The target was an mRNA interferase from Tybeckvirinae: MLVNNERIERGNVYYADLGERQNSRDAVQRGRRPVLVVSNNLANKYSPAITIVPLTTRNKHHLPTHVEFELPNHGEMVSNTALCEQVRTINVDQLYFKIGVLDDDIMKEVNKCLGVALSL

The starting antibody Fv, numbered sequentially along each chain, was: VH: QVQLVQSGAEVKKPGASVKVSCKASGYTLTQAPINWMRQAPGQGLEWMGWIKPLVGKPTYADKFQGRVTFTLDTSISTAYMELSRLRSDDTAVYYCARGTTYSLGPAFPFDIWGQGTLVTVSS VL: DVVMTQSPLSLPVTLGQPASISCRSSQSLLNDDGDNYLHWYLQKPGQSPQLLIYLASKRFSGVPDRFSGSGSGTDFTLKISRVEAEDVGVYYCMQDLHTPRTFGQGTKLEIK

Backbone model:
Amino acid sequence: MLVNNERIERGNVYYADLGERQNSRDAVQRGRRPVLVVSNNLANKYSPAITIVPLTTRNKHHLPTHVEFELPNHGEMVSNTALCEQVRTINVDQLYFKIGVLDDDIMKEVNKCLGVALSL
Amino acid sequence: QVQLVQSGAEVKKPGASVKVSCKASGYTLTQAPINWMRQAPGQGLEWMGWIKPLVGKPTYADKFQGRVTFTLDTSISTAYMELSRLRSDDTAVYYCARGTTYSLGPAFPFDIWGQGTLVTVSS
Amino acid sequence: DVVMTQSPLSLPVTLGQPASISCRSSQSLLNDDGDNYLHWYLQKPGQSPQLLIYLASKRFSGVPDRFSGSGSGTDFTLKISRVEAEDVGVYYCMQDLHTPRTFGQGTKLEIK
Repeated sequence: MLVNNERIERGNVYYADLGERQNSRDAVQRGRRPVLVVSNNLANKYSPAITIVPLTTRNKHHLPTHVEFELPNHGEMVSNTALCEQVRTINVDQLYFKIGVLDDDIMKEVNKCLGVALSL
Repeated sequence: QVQLVQSGAEVKKPGASVKVSCKASGYTLTQAPINWMRQAPGQGLEWMGWIKPLVGKPTYADKFQGRVTFTLDTSISTAYMELSRLRSDDTAVYYCARGTTYSLGPAFPFDIWGQGTLVTVSS
Repeated sequence: DVVMTQSPLSLPVTLGQPASISCRSSQSLLNDDGDNYLHWYLQKPGQSPQLLIYLASKRFSGVPDRFSGSGSGTDFTLKISRVEAEDVGVYYCMQDLHTPRTFGQGTKLEIK
């Protein structure tokens, strides 16, 4: 499926195509944007369907389901927010390219925020 | 240094096909999309489409759908554009360009361009 | 398709004088993220295009500060504060919000 033997792993950040906005009431993150892989690595290895959390650079009111961090981009650090309440499944063919990998400390916060979003 | 190097000029007859190569160096081909543009003599630039490098999936501008194929060979860091059923109005310089984000949003400006490949279609 | 209209198409300029190029889009290029997805390229004689300005106003690395971009929505401007001989070529605007990506017709800048 993936070229160059790329492995999709939990904590990887990719650009993805999340489709077009249906209307002005569509609160779901859409368009070309970064996504964080949150599915486990056994699932990632054997399935073309992966679970992701979309990222946004827009300023939002903080919610308990949001994780803020910075990503490097061309020598600058760009603020991002993971919207754990918008966790969803996408197909790997929606991925454009890899941006980076989040460190374990950020992923611990993502785990907590996913727990909040899903009442776990 | 980051660069894209394209194959040499080609002369083709109407009805033939042409395959232009675009070799990347100084970065890993799968780290950014490759876009294809063309420029007819004395005319402006026209976007033909792009290829997503991670899965090798192309998107074509409607005008070229059905005649153009974009592919990747990551083992030699090369992207390809093949245009079939050539017509005289396909005579142009064809460019590949890397598009990458500087805002982490949906904009992918073309920061590196190949040198261009002249394709001449004449009877 | 989004139509990009540049003005003027031919721009003769005296060395050291300012130059201004207009680009108008048939649809808004202002995205939900507050950025305008409009880029400027320069194609010098005999060369491939090179990126000058991205997101309407941000100078690409290595671009002299005499180049500046402005505008929002549908109306955009590229300015050169003092034209130098190396600035000769064709300037293109391109929109990067809507599919397909589309370019303006080009503005040929010449030294008179």

All structures and binding effects here were computed rather than measured, so however reasonable they look, they remain predictions.

Step 1 was VH W50L+K52S in CDR-H2. Both original side chains lay against target Y96, and the lysine also hydrogen-bonded to the backbone of target D93. The variant scored far below the starting design and was dropped. It could not be placed reliably on the target, but shortening both residues probably removed much of the cover over that tyrosine.

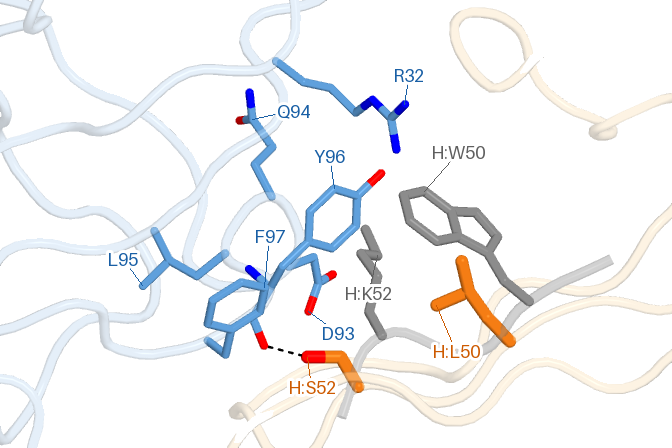
VH W50L+K52S is shown with target D93, Y96 and F97, with old side chains in gray, new ones in orange and target residues in blue. Dashes in these pictures mark polar contacts in a single prediction; a bond that most other predictions lack is treated as absent in the text.

Step 2, VH P106E, replaced a CDR-H3 proline that rested on target R32 and made a backbone hydrogen bond to it. Predicted binding was essentially unchanged, so the proline stayed. The glutamate kept those contacts, touched target G31 and formed salt bridges with target R21 and R33. Such charge pairs may only repay the cost of stripping water from them.

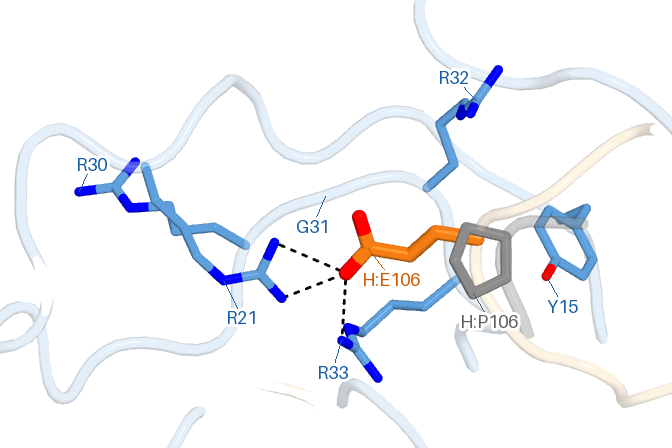
VH P106E is shown with target R21, R32 and R33.

In step 3, VH Y102H changed a residue that leaned on target H74 and hydrogen-bonded through its backbone to target N73. It scored level with the starting design and was not kept. The histidine only grazed those residues, while VL D33 gained a backbone hydrogen bond to target R58. Either the tyrosine contributed little or the changes offset each other.

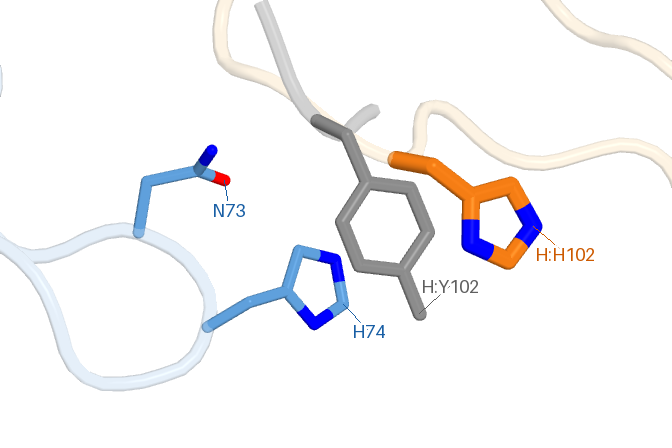
VH Y102H appears beside target N73 and H74.

Step 4 was VH G105Y+A107E. The glycine had made a backbone hydrogen bond to target Y15, and the alanine had hardly reached target R32. The predicted effect was negative, and the pair was discarded. No dependable pose emerged. A ring in place of glycine could have crowded the loop, though the added charge might also have been responsible.

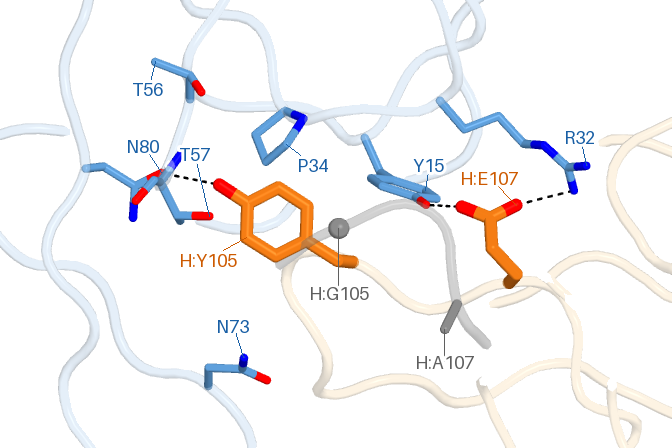
VH G105Y+A107E is drawn with target Y15, R32 and P34.

Step 5, VH P33W+V55E, altered a CDR-H1 proline sitting on target F97 and a CDR-H2 valine sitting on target D93. This was predicted to weaken binding greatly, so the starting design stood. The model gave no trustworthy placement. Glutamate beside an aspartate invites repulsion, and tryptophan may have been too large, but neither was tested alone.

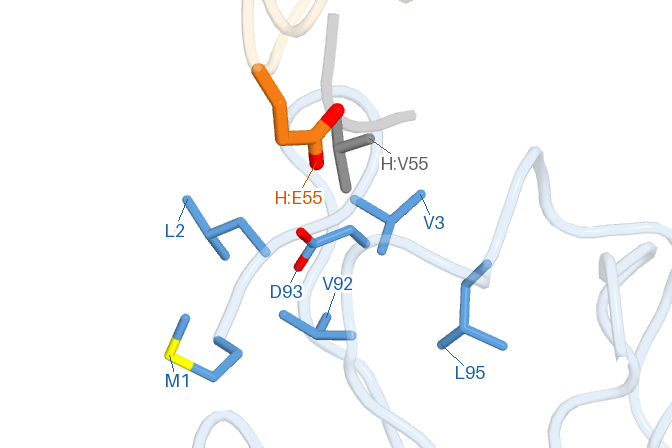
VH V55E is shown with target V3, V92 and D93.

Step 6 was VH P106W, again replacing the proline that contacted target R32. It scored below the starting design and was set aside. There was no reliable pose to inspect. Since glutamate had been tolerated here, the bulky indole seemed a likelier problem than the loss of proline.

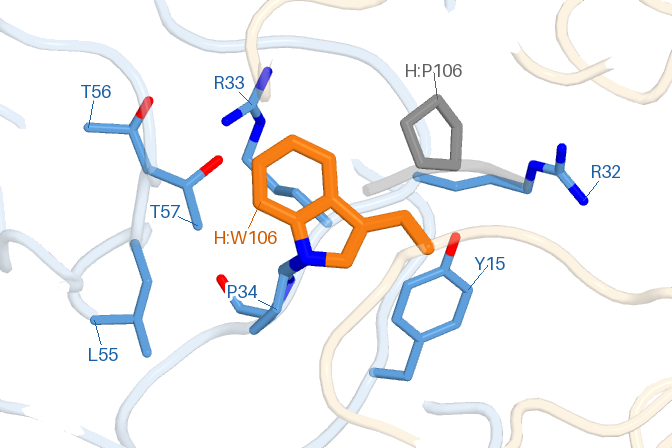
VH P106W appears with target Y15, R32, R33 and P34.

Step 7, VH S103G, removed a CDR-H3 side chain that only brushed target N73 and V78. The mutation was predicted to strengthen binding, and this variant became the running best. The glycine backbone hydrogen-bonded to target N73, and VL D33 gained a backbone hydrogen bond to target R58. Glycine allows backbone angles that other residues disfavor, which may have let the loop settle with less strain.

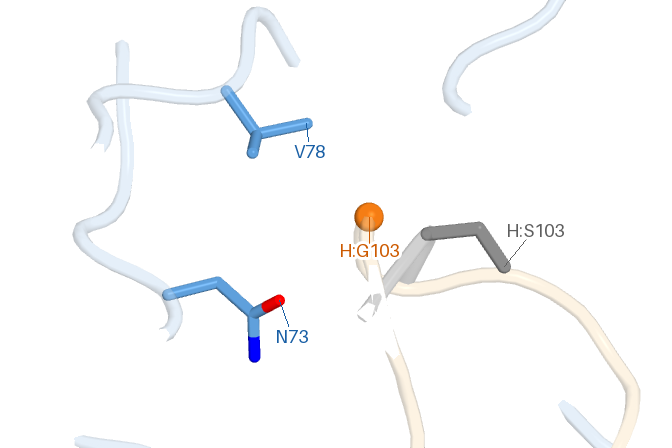
VH S103G is shown beside target N73 and V78.

Step 8 added VH P33L+A107G, where the proline lay on target F97 and the alanine made only glancing contact with target R32. The pair scored above the running best, and both mutations were carried forward. The leucine reached both target Y96 and F97, while the glycine stayed marginal. VH L54 also gained contact with those rings, and VH T30 hydrogen-bonded to target E6, although VH T101 lost hydrogen bonds to target Y15 and H74. Better coverage of the aromatic patch was a plausible cause, but the glycine's share could not be separated.

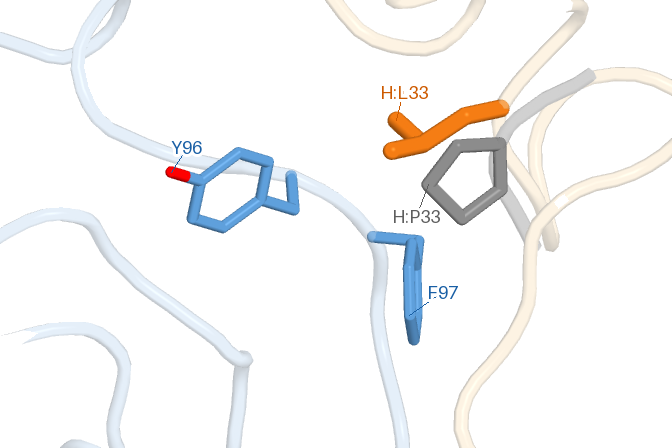
VH P33L is drawn with target Y96 and F97.

Step 9 was VH L54Y+L104K. VH L54 had nestled among target L2, Y14, L95, Y96 and F97, pairing its backbone with that of target V3. VH L104 had touched target L71 and V78, with a backbone hydrogen bond to target Y15. The predicted effect was negative, and both leucines stayed. The tyrosine shifted to target N4, I8 and Y14, the lysine lay against target T57, and VH G105 lost its bond to target Y15. Both hydrophobic sites were probably less well filled.

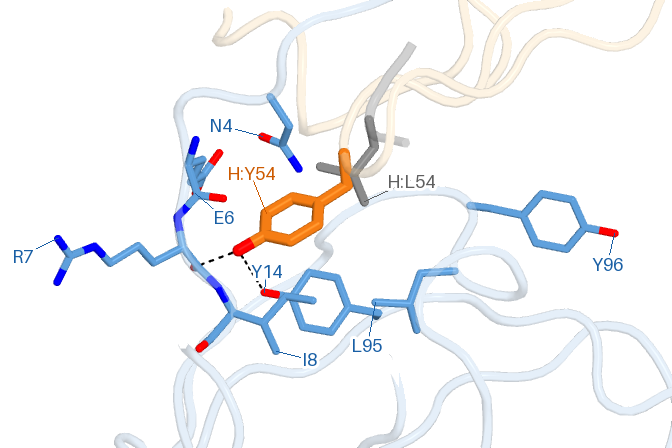
VH L54Y is shown with target N4, I8, Y14 and L95.

Step 10, VH P53H+G103S, changed a proline that scarcely met target V3 and the glycine bonded to target N73. The result scored far below the running best and was rejected. The histidine engaged target N4, but VH L54 lost its backbone pairing with target V3, and the serine lost the bond to target N73. Step 7 suggested that restoring serine explained part of the drop, and the histidine may have added to it.

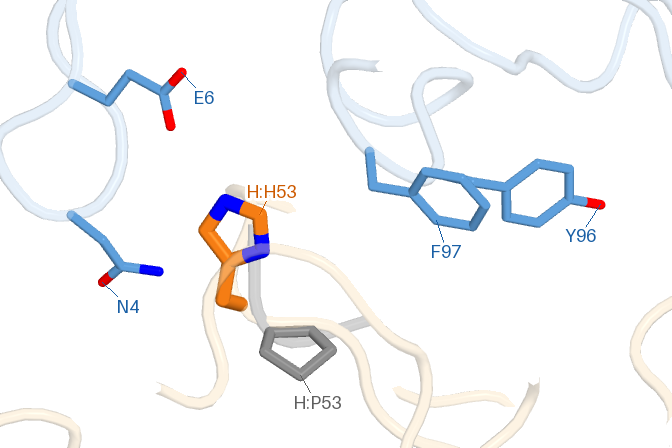
VH P53H appears with target N4, E6, Y96 and F97.

Step 11 introduced VH G56L+P106L. In the running best, the glycine only skimmed target V3, and the proline was just as lightly engaged with target Y15 and R32. The predicted effect was neutral, so neither mutation was kept. VH L56 met target N4 and VH L106 met target R33, while VH L54 lost its hold on target V3 and Y96. Contacts seemed to have been traded without net benefit.

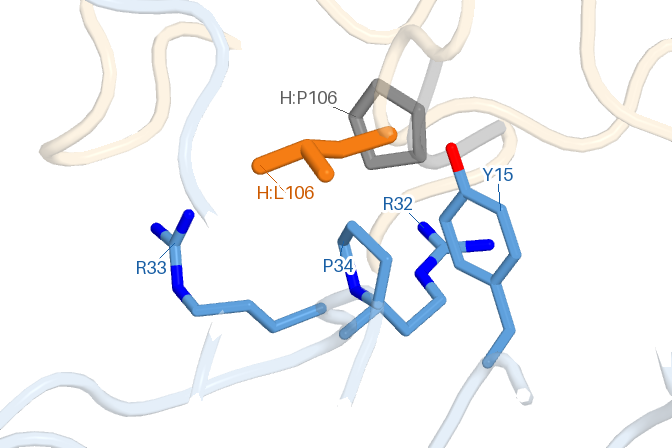
VH P106L is shown with target Y15, R32 and R33.

Step 12 was VH T30K + VL Y37L. The threonine had hydrogen-bonded to target E6, and the CDR-L1 tyrosine had pressed against target R32. Together the mutations were predicted to strengthen binding, giving a new running best. The lysine formed a salt bridge with target E6 and paired its backbone with target K98, despite the nearby like charge. The leucine made little contact with target R32, and VH P53 gained contact with target F97. The salt bridge, extra room around the arginine, or both could have helped.

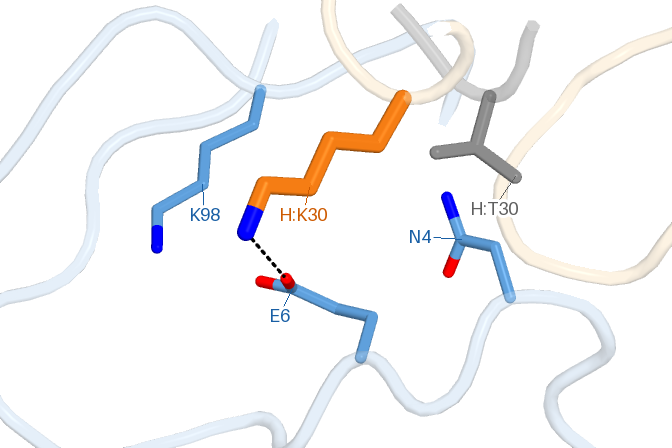
VH T30K is drawn with target N4, E6 and K98.

In step 13, VH L54Y+G103I replaced the leucine that contacted target V3, E6, Y14, L95 and F97, along with the glycine bonded to target N73. The predicted effect was strongly negative, and the running best stood. The tyrosine no longer reached target L95 or F97, and VH K57 lost its salt bridge to target D93. The isoleucine kept the backbone bond to target N73, so any cost there may have come from loop strain.

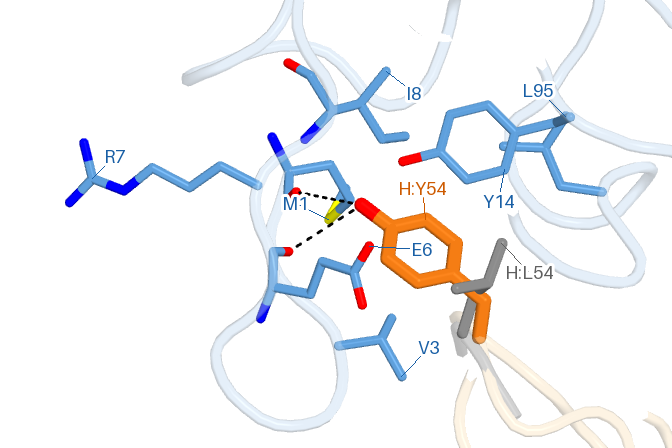
VH L54Y appears with target V3, E6, Y14 and L95.

Step 14, VH L54I+P106E, changed that same leucine and the proline whose backbone bonded to target R32. It scored about even with the running best and was not adopted. The isoleucine still lay against target E6, Y14, L95 and F97, though without the backbone pairing to target V3, and the glutamate formed a salt bridge with target R32. An aliphatic residue of the same size apparently preserved the fit, while an extra charge pair again brought no evident gain.

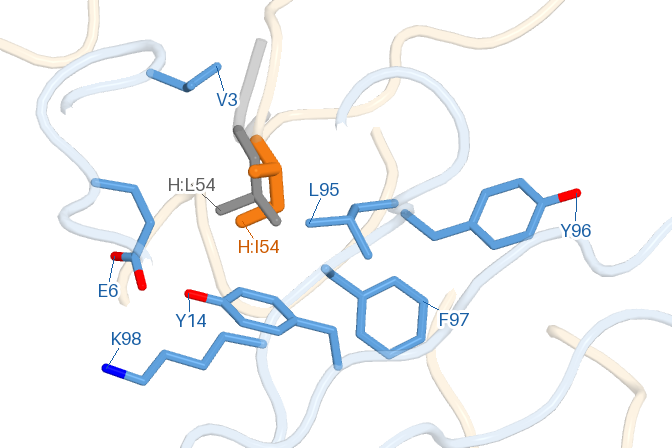
VH L54I is shown among target E6, Y14, L95 and F97.

Step 15 was VH G103A+L104I. The glycine had bonded to target N73, while the leucine sat among target L71, N73, V78 and I99 with its backbone bonded to target Y15. The pair was predicted to weaken binding sharply and was dropped. The alanine kept its backbone bond, but the isoleucine lost target Y15 and I99 and picked up target P34. Backbone pairings with target V3 and K98 also disappeared. This part of CDR-H3 seemed sensitive even to an added methyl or a moved branch, though which mattered more was unresolved.

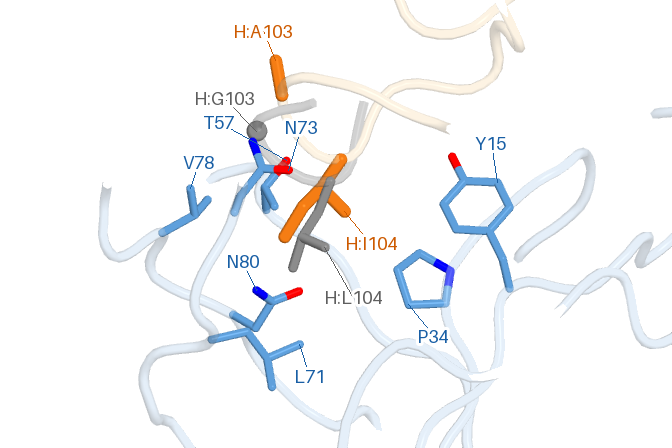
VH G103A+L104I is drawn with target Y15, P34, L71, N73 and V78.

Step 16, VH G56N + VL L37Y, changed residues that hardly touched target V3 and R32, respectively. It scored below the running best and was not retained. The asparagine found no stable partner, and the tyrosine returned to target R32. Elsewhere, the salt bridge from VH K30 to target E6 and the backbone pairing of VH L54 with target V3 were lost. This fitted a preference for the smaller VL L37, although the asparagine could also have disturbed CDR-H2.

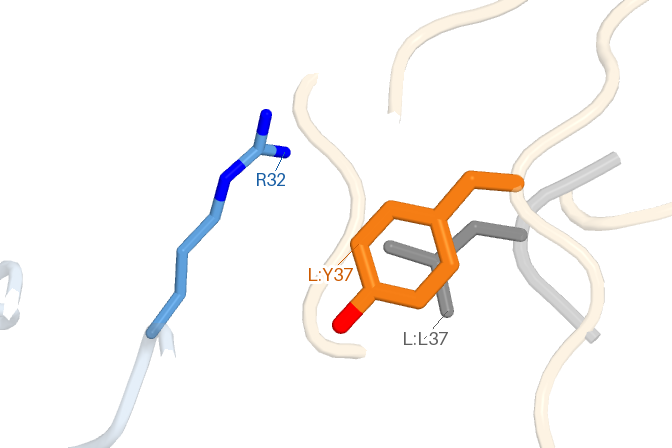
VL L37Y is shown beside target R32.

Step 17 was VH K30T+V55I. The lysine had engaged target E6 and K98, and the valine had rested on target V92 and D93. Predicted binding hardly moved, and the running best was kept. The threonine retained the backbone pairing with target K98 without the salt bridge, while the isoleucine touched target V3 and D93. Unless the isoleucine compensated, the salt bridge was dispensable, hinting that VL Y37L had mattered in step 12.

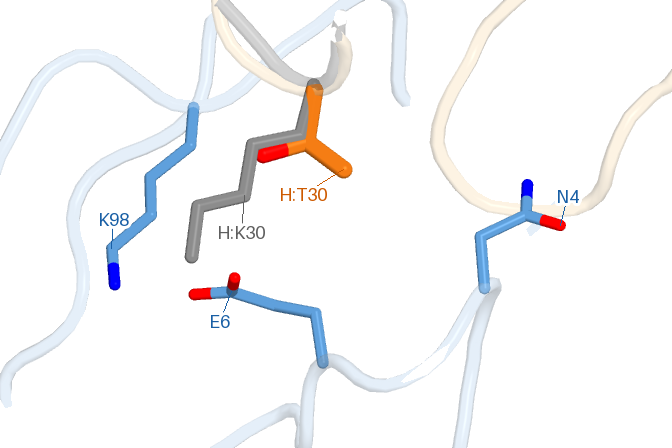
VH K30T appears with target N4, E6 and K98.

The overall best was the step 12 design, carrying VH T30K+P33L+S103G+A107G and VL Y37L. It scored far above the start, and its interface was modelled with confidence. Its sequence was: VH: QVQLVQSGAEVKKPGASVKVSCKASGYTLKQALINWMRQAPGQGLEWMGWIKPLVGKPTYADKFQGRVTFTLDTSISTAYMELSRLRSDDTAVYYCARGTTYGLGPGFPFDIWGQGTLVTVSS VL: DVVMTQSPLSLPVTLGQPASISCRSSQSLLNDDGDNLLHWYLQKPGQSPQLLIYLASKRFSGVPDRFSGSGSGTDFTLKISRVEAEDVGVYYCMQDLHTPRTFGQGTKLEIK

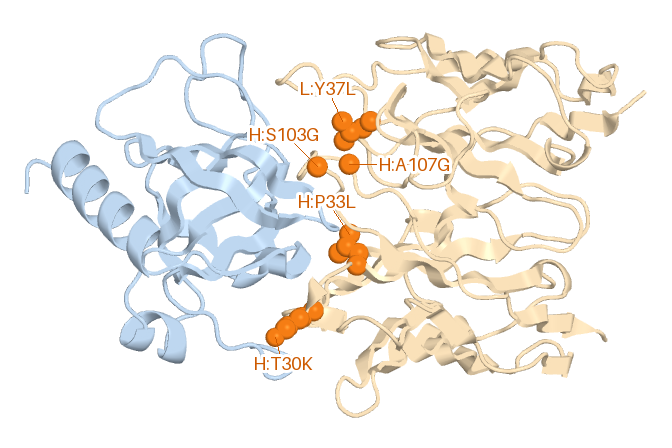
The whole final complex is shown with the target in pale blue, the binder in pale orange and the side chains that differ from the start as orange spheres.

For this target, the predictions favored covering its Y96 and F97 with hydrophobic surface from VH L33, W50, P53 and F108. They also favored a medium aliphatic residue, leucine or isoleucine, at VH 54 against target Y14 and L95. Alongside, the lysines VH K52 and K57 held target D93, with valine or isoleucine acceptable at VH 55.

In CDR-H3, the favored arrangement was VH G103, L104 and G105, which placed a leucine against target L71, V78 and I99 amid backbone hydrogen bonds to target N73 and Y15. Glycine at VH 103 was the only gain isolated by a single mutation. On the light chain, VL D32, D33 and D96 paired with target R21, R33 and R32, respectively, although these aspartates were never varied. Leucine appeared preferable to tyrosine at VL 37.

The predictions argued against tryptophan at VH 106 and, with the caution due to paired mutations, against shrinking VH W50 and K52 together, tryptophan at VH 33, histidine at VH 53, tyrosine at VH 54, an acid facing target D93, and departures from glycine, leucine, glycine at VH 103 to 105. Extra salt bridges from VH 30 or 106 showed no clear benefit of their own, so shape and backbone fit appeared to count for more than added charge.